# A nanobody against a MetQ/NlpA family protein

The target is a bacterial ABC transporter substrate-binding protein of the MetQ/NlpA family.

Target sequence: MKTLLRLAQAAGVLLALTANAVADEPLKIATSAGPVGQLAAFAAKLAKDKGQDVKIVELSDWVALNEVVNSGDVDANLFQHATYLAIQNKQRGFNLVQVDKVGVIAPVGLFSKKIKSLDEIKPGDSVAIPNEPLNGARGLILLERAGLIKLTPGKGFSVSRFDHREPQEPEDRRTRSGPDLSLARRRHAALVNITYLIPAGGDPKSALLIDRTVDDGLVLRFTARPDKKDDPRLKAFIQVFNSPEVKKFIENKLPAFIPAGFSS

Its site includes strands carrying K28, K55 and V57, a loop running through L59, S60 and D61, and a helix bearing A64, E67 and V68. D73 lies in the following loop, and R92 on another helix.

Starting nanobody: QVQLQESGGGLVQAGGSLRLSCAASGSVLRINRAGWYRQAPGKLRELVAAISSTGRTDYADSVKGRFTISRDNAKNTVYLQMNSLKAEDTAVYYCNAVVRLRDPTASYWGQGTQVTVSS

Folding the sequences together gives this model.
């Protein structure tokens, strides 16, 4: 009796010791500040309930989000879509890759402190356009779909609803980088991606117009170094992230954000 | 635990120069990306200059050619050399740095240093 019991206790202790000896450092995920950080923190809480320790690091400098992954200071990030990553890889000499198709879409919208509806837009009104080429293009396409401008491929655009006279070219009013909410307060309207808007104190519900396009190329996805893309800790966390609970959190708690690539 | 201490601000005549310093103290293993931001009254905080862990620099268009960001990793310090100062450079300047600790990595802000450029 005591010999069988001691063998059973020794086997139980050995299994516990081997499990503890294989335990890795916490997975570290960097995110943009605000809503994506909240999303990642919710998923990290679910992962904790399943025995996985995940640390979320919010950064306000989006270039830093890729630099900390590239240096190995964190294991992955969640903040960007494929086009932004491709530009950063080229400009910064990184070789980062997106991992899994699951993620979230952050729309571009038209915002104003001066007007409350599209019908208040008059000829001669100005719109601030982001310097960042993808958000700029998304914004211009949004305005064209709403019948507010007419785009000419390769040449800029013509105004169809802003002015019955010769309109001023919006090029004089372009922002230099990211959203500029001070320009929205001084101009009639601004095109802003809600990932910039929300940390700057803006309300996505105040959008005069919002781009609800669902496209795989717009999905903010997990990004890692190529040598870390198959890290079992990252795969396990992404499996927790790809769940009905996380999808419902996006739908219910992150206004204007769109879940994408979820299995359920 | 980690503090970013800015210094070097003050009053200067237009055309003059200042050098800002941002020293990280505490259990800092290293600084990753760091930068200087500024906020003038009634305006949003804007990026002025940033420097990567490898020394790659980024500048706002309004300061290119006049300002130089640099770092001394041995001292955990980031510098902003500001030359040919203009009245529109008047603002509170904030240091921001992504800092590697033993665990975790985090972003920190300094309390700000006033720069006033008189004509």
């Amino acid at each position: 009796m005591k010999t069988l019991l001691r063998l059973a206790q020794a086997a139980g202790v050995l299994l516990a010791l081997t499990a503890n000896a294989v335990a890795d450092e916490p997975l570290k995920i960097a995110t943009s500040a605000g809503p994506v950080g909240q999303l990642a923190a919710f998923a990290a809480k679910l992962a904790k309930d399943k025995g996985q320790d995940v640390k979320i690091v919010e950064l306000s400098d989006w270039v830093a989000l890729n630099e900390v992954v590239n240096s190995g200071d964190v294991d992955a990030n969640l903040f960007q879509h494929a086009t932004y990553l491709a530009i950063q890889n080229k400009q910064r000499g990184f070789n980062l890759v997106q991992v899994d198709k699951v993620g979230v879409i952050a729309p571009v919208g038209l915002f104003s402190k001066k007007i409350k509806s599209l019908d208040e837009i008059k000829p001669g009104d100005s719109v601030a356009i982001p310097n960042e080429p993808l958000n700029g293009a998304r914004g211009l396409i949004l305005l064209e779909r709403a019948g507010l401008i007419k785009l000419t491929p390769g040449k800029g655009f013509s105004v169809s609803r802003f002015d019955h006279r010769e309109p001023q070219e919006p090029e004089d009013r372009r922002t230099r980088s990211g959203p500029d909410l001070s320009l929205a307060r001084r101009r009639h309207a601004a095109l802003v991606n809600i990932t910039y808007l929300i940390p700057a104190g803006g309300d996505p519900k105040s959008a005069l117009l919002i781009d609800r396009t669902v496209d795989d190329g717009l999905v903010l996805r997990f990004t890692a170094r190529p040598d870390k893309k198959d890290d079992p800790r990252l795969k396990a966390f992404i499996q927790v992230f790809n769940s009905p609970e996380v999808k419902k959190f996006i739908e219910n708690k992150l206004p204007a954000f769109i879940p994408a690539g979820f299995s359920s | 635990q980690v503090q970013l201490q800015e210094s070097g601000g003050g009053l200067v005549q237009a055309g003059g120069s200042l050098r800002l310093s941002c020293a990280a103290s505490g259990s800092v293993l290293r600084i990753n990306r760091a930068g200087w931001y500024r906020q003038a009254p009634g305006k949003l905080r804007e990026l002025v200059a940033a420097i990567s862990s490898t020394g790659r620099t980024d500048y706002a268009d309004s300061v290119k050619g006049r300002f130089t960001i640099s770092r001394d990793n041995a001292k955990n310090t980031v510098y902003l050399q500001m030359n040919s100062l203009k009245a529109e450079d008047t603002a509170v300047y904030y240091c921001n740095a992504v800092v590697r600790l033993r665990d975790p990595t985090a972003s920190y802000w300094g309390q700000g240093t006033q720069v006033t450029v008189s004509s």

Numbering is sequential along each chain, rather than following an antibody scheme. All structures and binding effects here are model predictions and should not be taken as experimental results. Each variant makes one swap in the running best and is compared with it.

## The loops around target E67 and D73

Problem: Predict the effect of T105V, in the binder's CDR3, on complex formation.

Solution: Complex formation is predicted to be strongly favoured. T105 hydrogen-bonds to the backbone of target D73, whereas valine, with a methyl in place of the hydroxyl, packs against that residue. The pose shifts: binder S52 gains a hydrogen bond to target E67, and binder N32 loses one to target S71. Nonpolar packing seems to suit this spot better than the polar bond. T105V joins the running best.

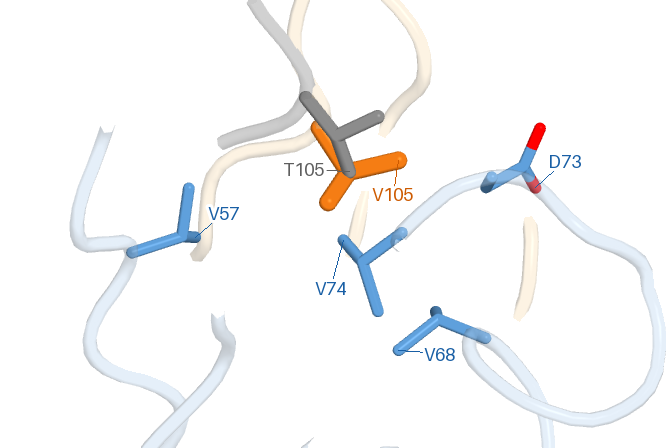
T105V near target V57, V68, D73 and V74, with the old side chain gray, the new one orange and target residues blue. Throughout, dashed lines are the polar contacts of just the one model drawn; only those that persist from model to model count as bonds in the text.

Problem: Is R33Y, in CDR1, a good idea or a bad idea for binding?

Solution: A bad idea, as predicted binding drops sharply. R33 forms salt bridges with target D61 and E67 and packs against V63 and A64 there. With tyrosine, no reliable pose emerges. A long, positive side chain probably suits this acidic patch, despite the like charge of target R92 nearby.

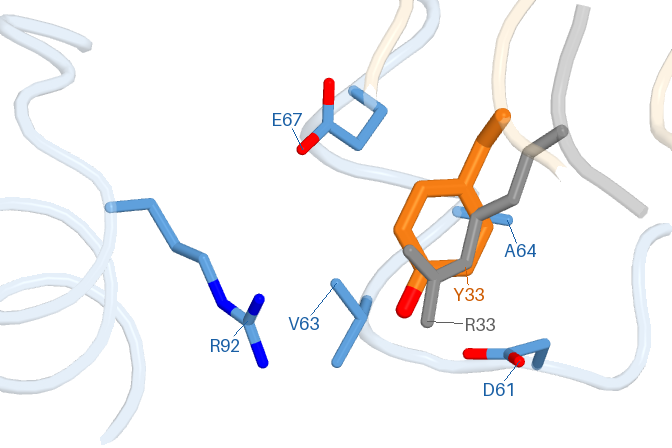
R33Y with target D61, V63, A64, E67 and R92.

Problem: Does N32H, also in CDR1, leave binding intact?

Solution: No, it is predicted to impair binding severely. N32 hydrogen-bonds to target D73, and the histidine variant has no convincing placement. Histidine can donate hydrogen bonds too, but its larger ring may not fit where the small amide does.

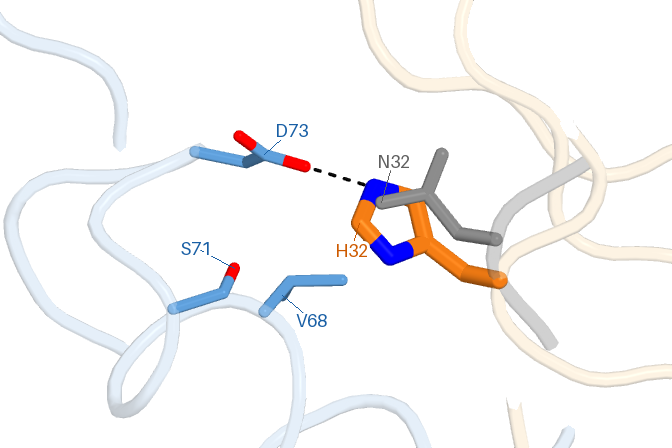
N32H with target V68, S71 and D73.

Problem: How does R100G, in CDR3, affect complex formation?

Solution: Complex formation is predicted to be disfavoured. In the running best, R100 makes a salt bridge with target D73, while glycine keeps no lasting contact. As the pose shifts, binder V105 reaches target V57, but binder S52 loses target E67. The missing charge pair is the likely cost.

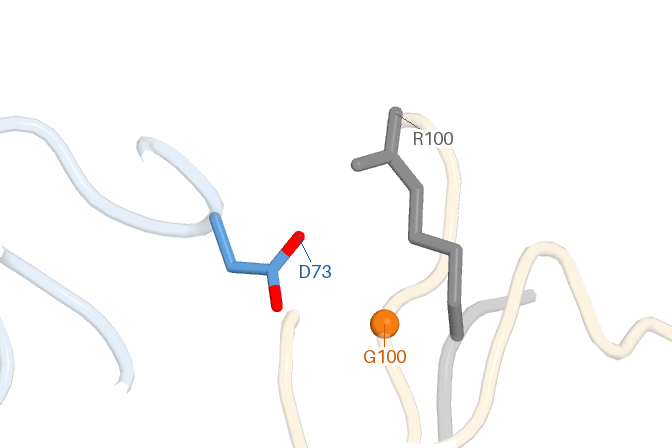
R100G beside target D73.

Problem: Good idea or bad idea: R100E?

Solution: Bad idea; modelled binding falls steeply. The salt bridge to target D73 gives way to a complex that cannot be placed with confidence. Glutamate would set one carboxylate near another, so repulsion may add to the loss of attraction.

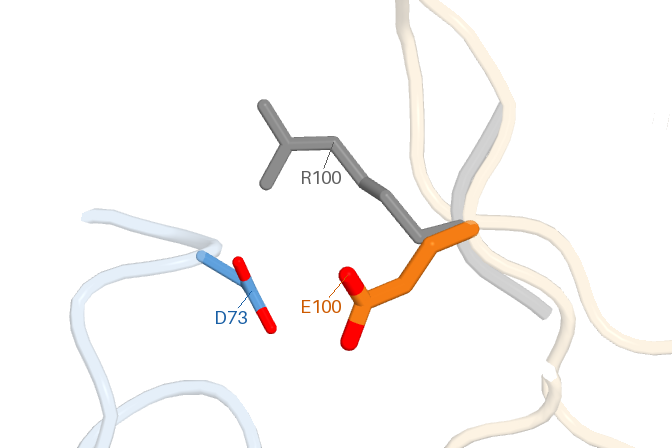
R100E beside target D73, with the variant laid onto the earlier design's pose.

## The target's L59–D61 loop and the binder's CDR1

Problem: Is binding preserved with S107T, in CDR3?

Solution: No, it is expected to weaken. S107 only grazes target E58, L59 and S60, and threonine grazes just L59. In the shifted pose, binder N32 regains target S71 and binder R100 packs on target D73. However, binder R33 loses its packing on target D61, binder S52 its bond to target E67, and binder V98 its contact with target L59. The added methyl may nudge the binder out of position.

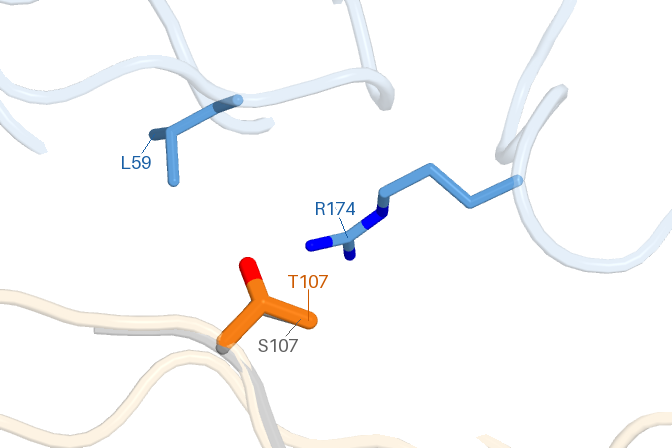
S107T with target L59 and R174, the old binder laid onto the new pose.

Problem: Predict what N96M, at the base of CDR3, does to complex formation.

Solution: Complex formation is predicted to be favoured. N96 scarcely reaches target S60, while methionine packs against both S60 and D61 of the target. The pose adjusts, so that binder V98 packs on target A64, binder P104 packs on target V57, and binder D103 pairs with target K55. A longer, flexible, uncharged side chain appears to fill a gap. N96M is carried forward alongside T105V.

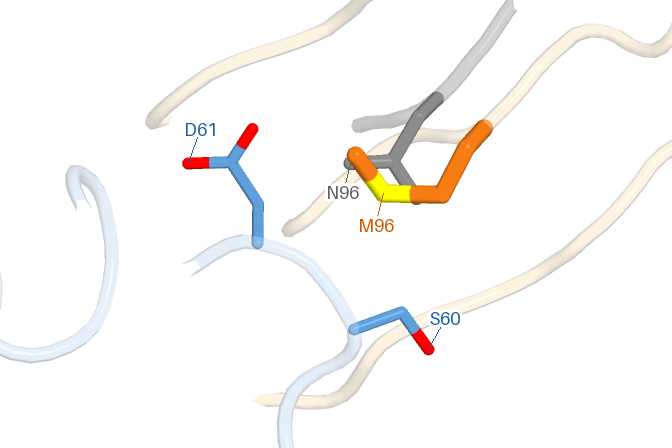
N96M with target S60 and D61.

Problem: Is L29T, in CDR1, good or bad for binding?

Solution: Bad, with a large predicted drop. L29 has no steady contact with the target, yet the threonine variant yields no dependable pose. The contacts do not explain this. Leucine might support the shape of CDR1, holding its neighbours in place.

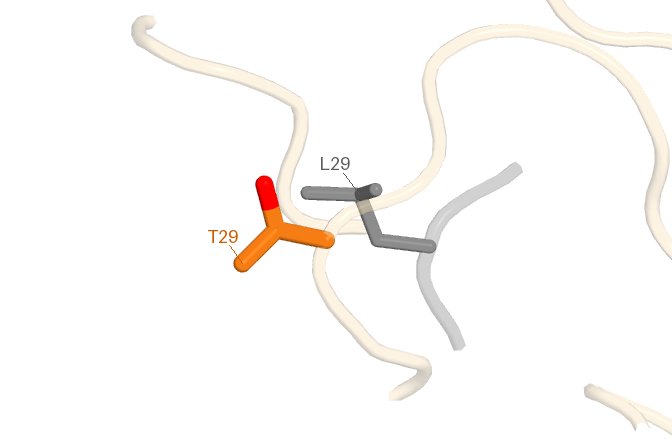
L29T, with no target residue close enough to be drawn.

Problem: Does S107F leave binding intact?

Solution: No, computed binding is badly impaired. With M96 in the binder, S107 now packs against target L59 and S60 and hydrogen-bonds to the backbone of the latter. Phenylalanine gives no reliable pose. Since threonine also does worse while keeping a hydroxyl, limited room is a plausible shared cause.

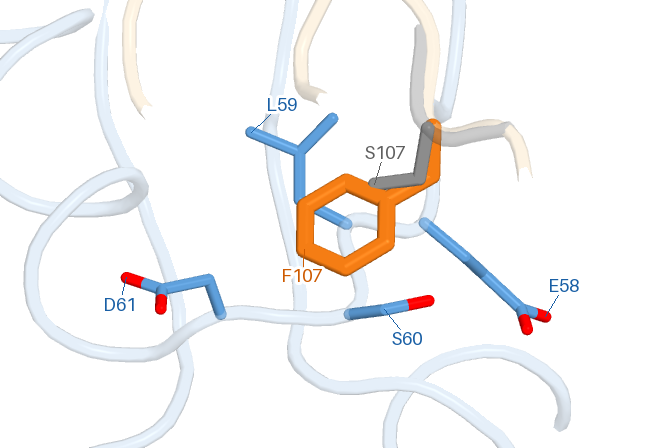
S107F with target E58, L59, S60 and D61, the variant laid onto the earlier design's pose.

Problem: What does M96R do to complex formation?

Solution: Complex formation is predicted to be strongly disfavoured. Methionine's packing on target S60 and D61 becomes a hydrogen bond to S60, and arginine makes no salt bridge with the target's D61. As the pose shifts, binder N32 gains contacts with target V68 and S71, and binder R33 packs on target E67. The binder's S52, V98 and D103 lose target E67, A64 and K55 respectively. Given that asparagine also trails methionine, this position seems to reward nonpolar packing.

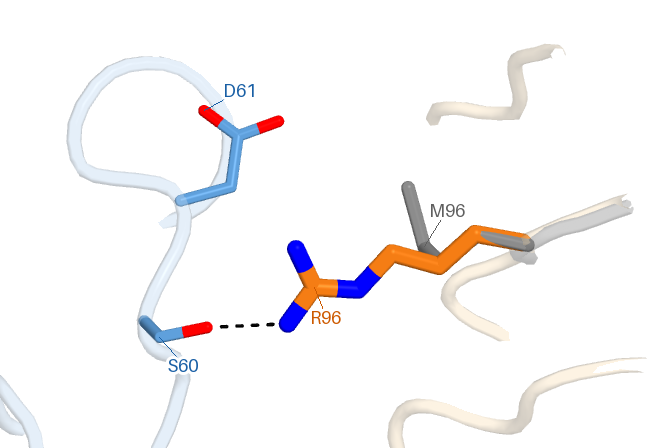
M96R with target S60 and D61, the old binder laid onto the new pose.

## Along CDR3

Problem: R100L: good idea or bad idea?

Solution: Bad idea, since predicted affinity falls a long way. Leucine merely brushes target D73, where arginine forms a salt bridge. The shifted pose adds contacts for binder N32 and R33, but the binder's S52, V98 and P104 lose target E67, A64 and V57 respectively. Hydrophobic bulk apparently cannot stand in for the charge.

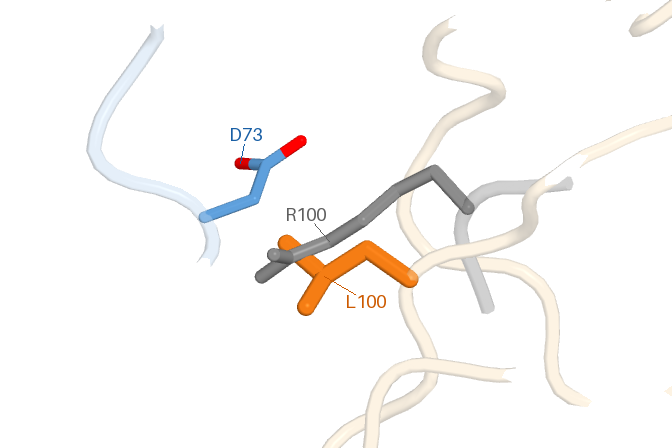
R100L beside target D73.

Problem: Does binding hold up with R100Q?

Solution: No, it is predicted to suffer greatly. Glutamine is polar and fairly long but cannot make arginine's salt bridge to target D73, and no trustworthy pose results. Glycine, glutamate, leucine and glutamine all lack a positive charge, which suggests that charge is what this position needs.

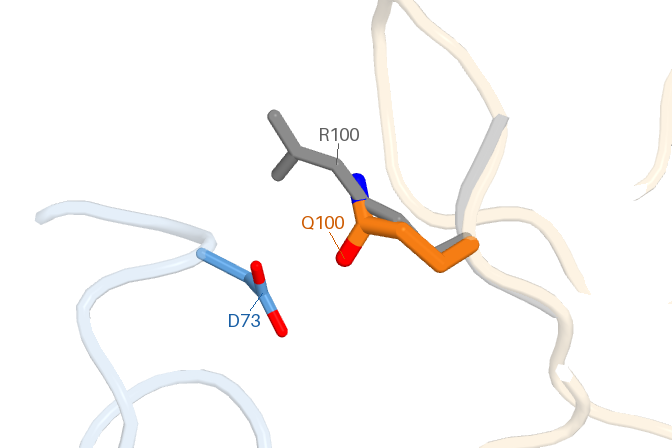
R100Q beside target D73, with the variant laid onto the earlier design's pose.

Problem: Predict the effect of V98L, in CDR3, on complex formation.

Solution: Complex formation is predicted to be disfavoured. V98 packs against target L59 and A64. The leucine variant adopts a different pose, in which this residue meets target A146 and L209 instead. Both side chains are hydrophobic, so the original niche probably selects for valine's size and shape.

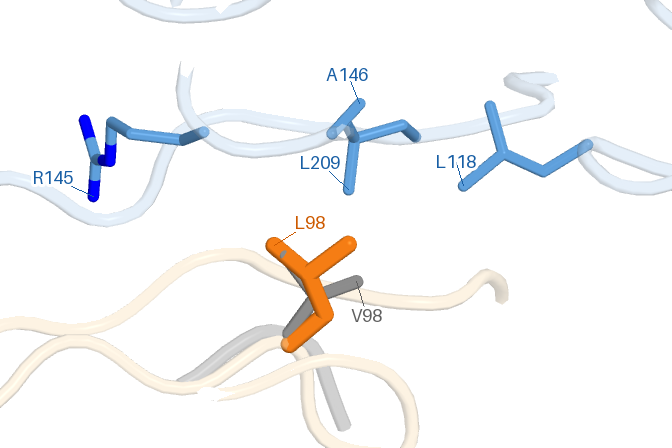
V98L with target L118, R145, A146 and L209, the old binder laid onto the new pose.

Problem: Is S107I a good or a bad idea for binding?

Solution: A bad one; modelled binding drops heavily. Serine fits against target L59 and S60 and bonds to the target backbone, whereas isoleucine leaves the complex without a credible pose. Every replacement tried here is larger than serine, consistent with a tight space.

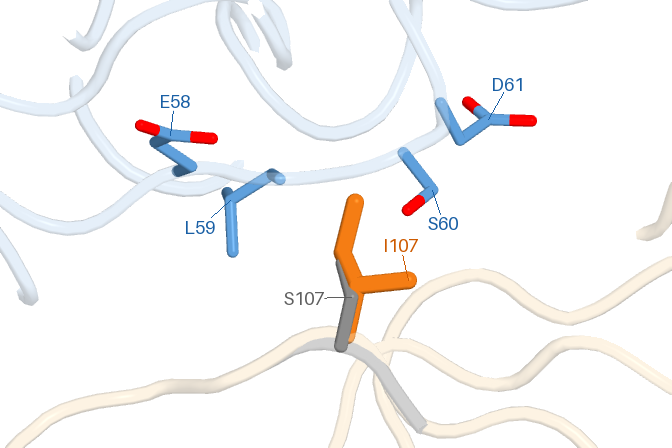
S107I with target E58, L59, S60 and D61, the variant laid onto the earlier design's pose.

Problem: Does V105Q leave binding intact?

Solution: No, the predicted loss is large. In the running best, V105 packs against target L59, V68 and D73. With glutamine the binder takes another pose, where the residue's backbone hydrogen-bonds to that of target I210. Threonine and glutamine both trail valine, suggesting a preference for a compact, nonpolar side chain.

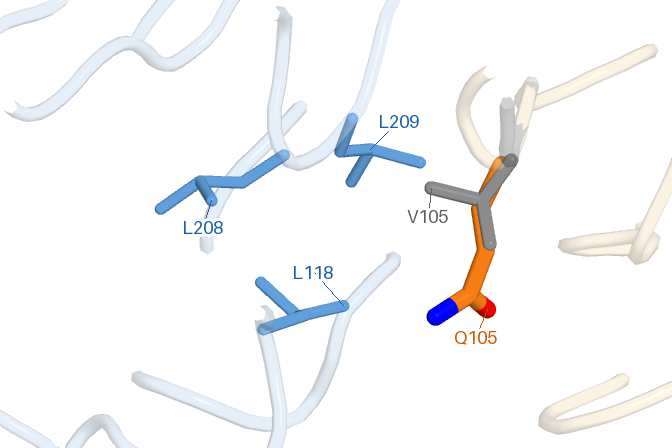
V105Q with target L118, L208 and L209, the old binder laid onto the new pose.

Problem: How does P104D, in CDR3, affect complex formation?

Solution: Complex formation is predicted to be favoured. Proline packs against target K55 and V57, while aspartate forms a salt bridge with that lysine. In the shifted pose, binder D103 gives up its own bridge to target K55 and gains a hydrogen bond to target K28 involving backbone. Binder V105 loses contact with target V68. The new arrangement may suit the lysine-bearing strands better, and P104D is kept.

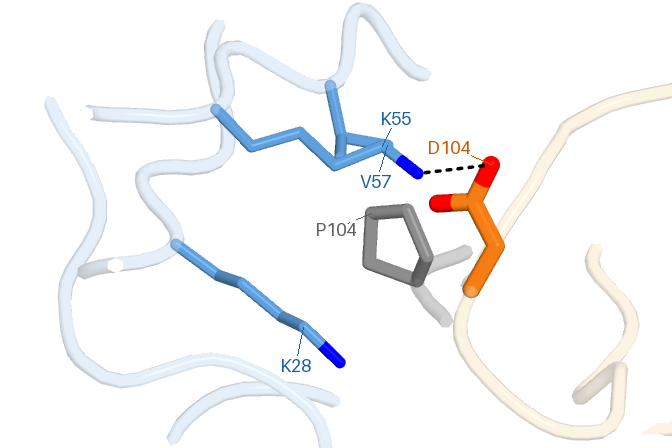
P104D with target K28, K55 and V57.

## The whole interface

The best design combines N96M, P104D and T105V. It has a confidently modelled interface and is predicted to bind far better than the starting nanobody.

Final nanobody: QVQLQESGGGLVQAGGSLRLSCAASGSVLRINRAGWYRQAPGKLRELVAAISSTGRTDYADSVKGRFTISRDNAKNTVYLQMNSLKAEDTAVYYCMAVVRLRDDVASYWGQGTQVTVSS

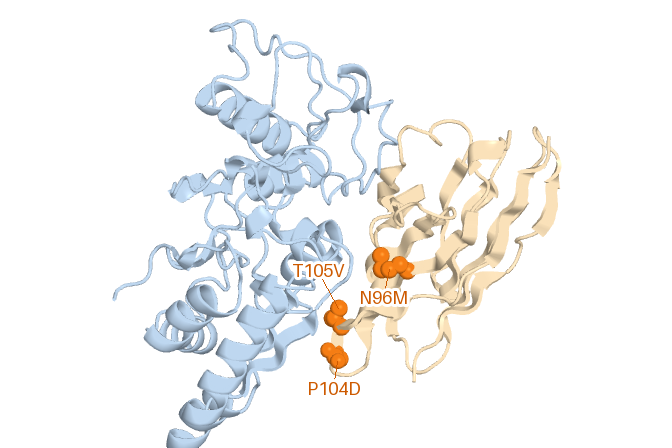
The final complex, with the target pale blue, the binder pale orange and the side chains changed from the start as orange spheres.

The predictions favour charges that complement the site: binder R33 against target D61 and E67, binder R100 against target D73, and binder D104 against target K55. Binder R30 also pairs with target D73, and binder D58 with target R92, although no swap tests these pairings.

Around the target's L59–D61 loop, they favour closely fitted side chains: flexible methionine at binder position 96, compact valine at 98 and small serine at 107. The binder also does best with asparagine at 32, bonding to target D73, and valine at 105, although that valine is not among the final design's main contacts.

In the binder, the predictions argue against removing the positive charge at 33 or 100, adding bulk at 32, 98 or 107, and placing polar side chains at 96 or 105. They also favour keeping binder L29, even though it makes no steady contact with the target.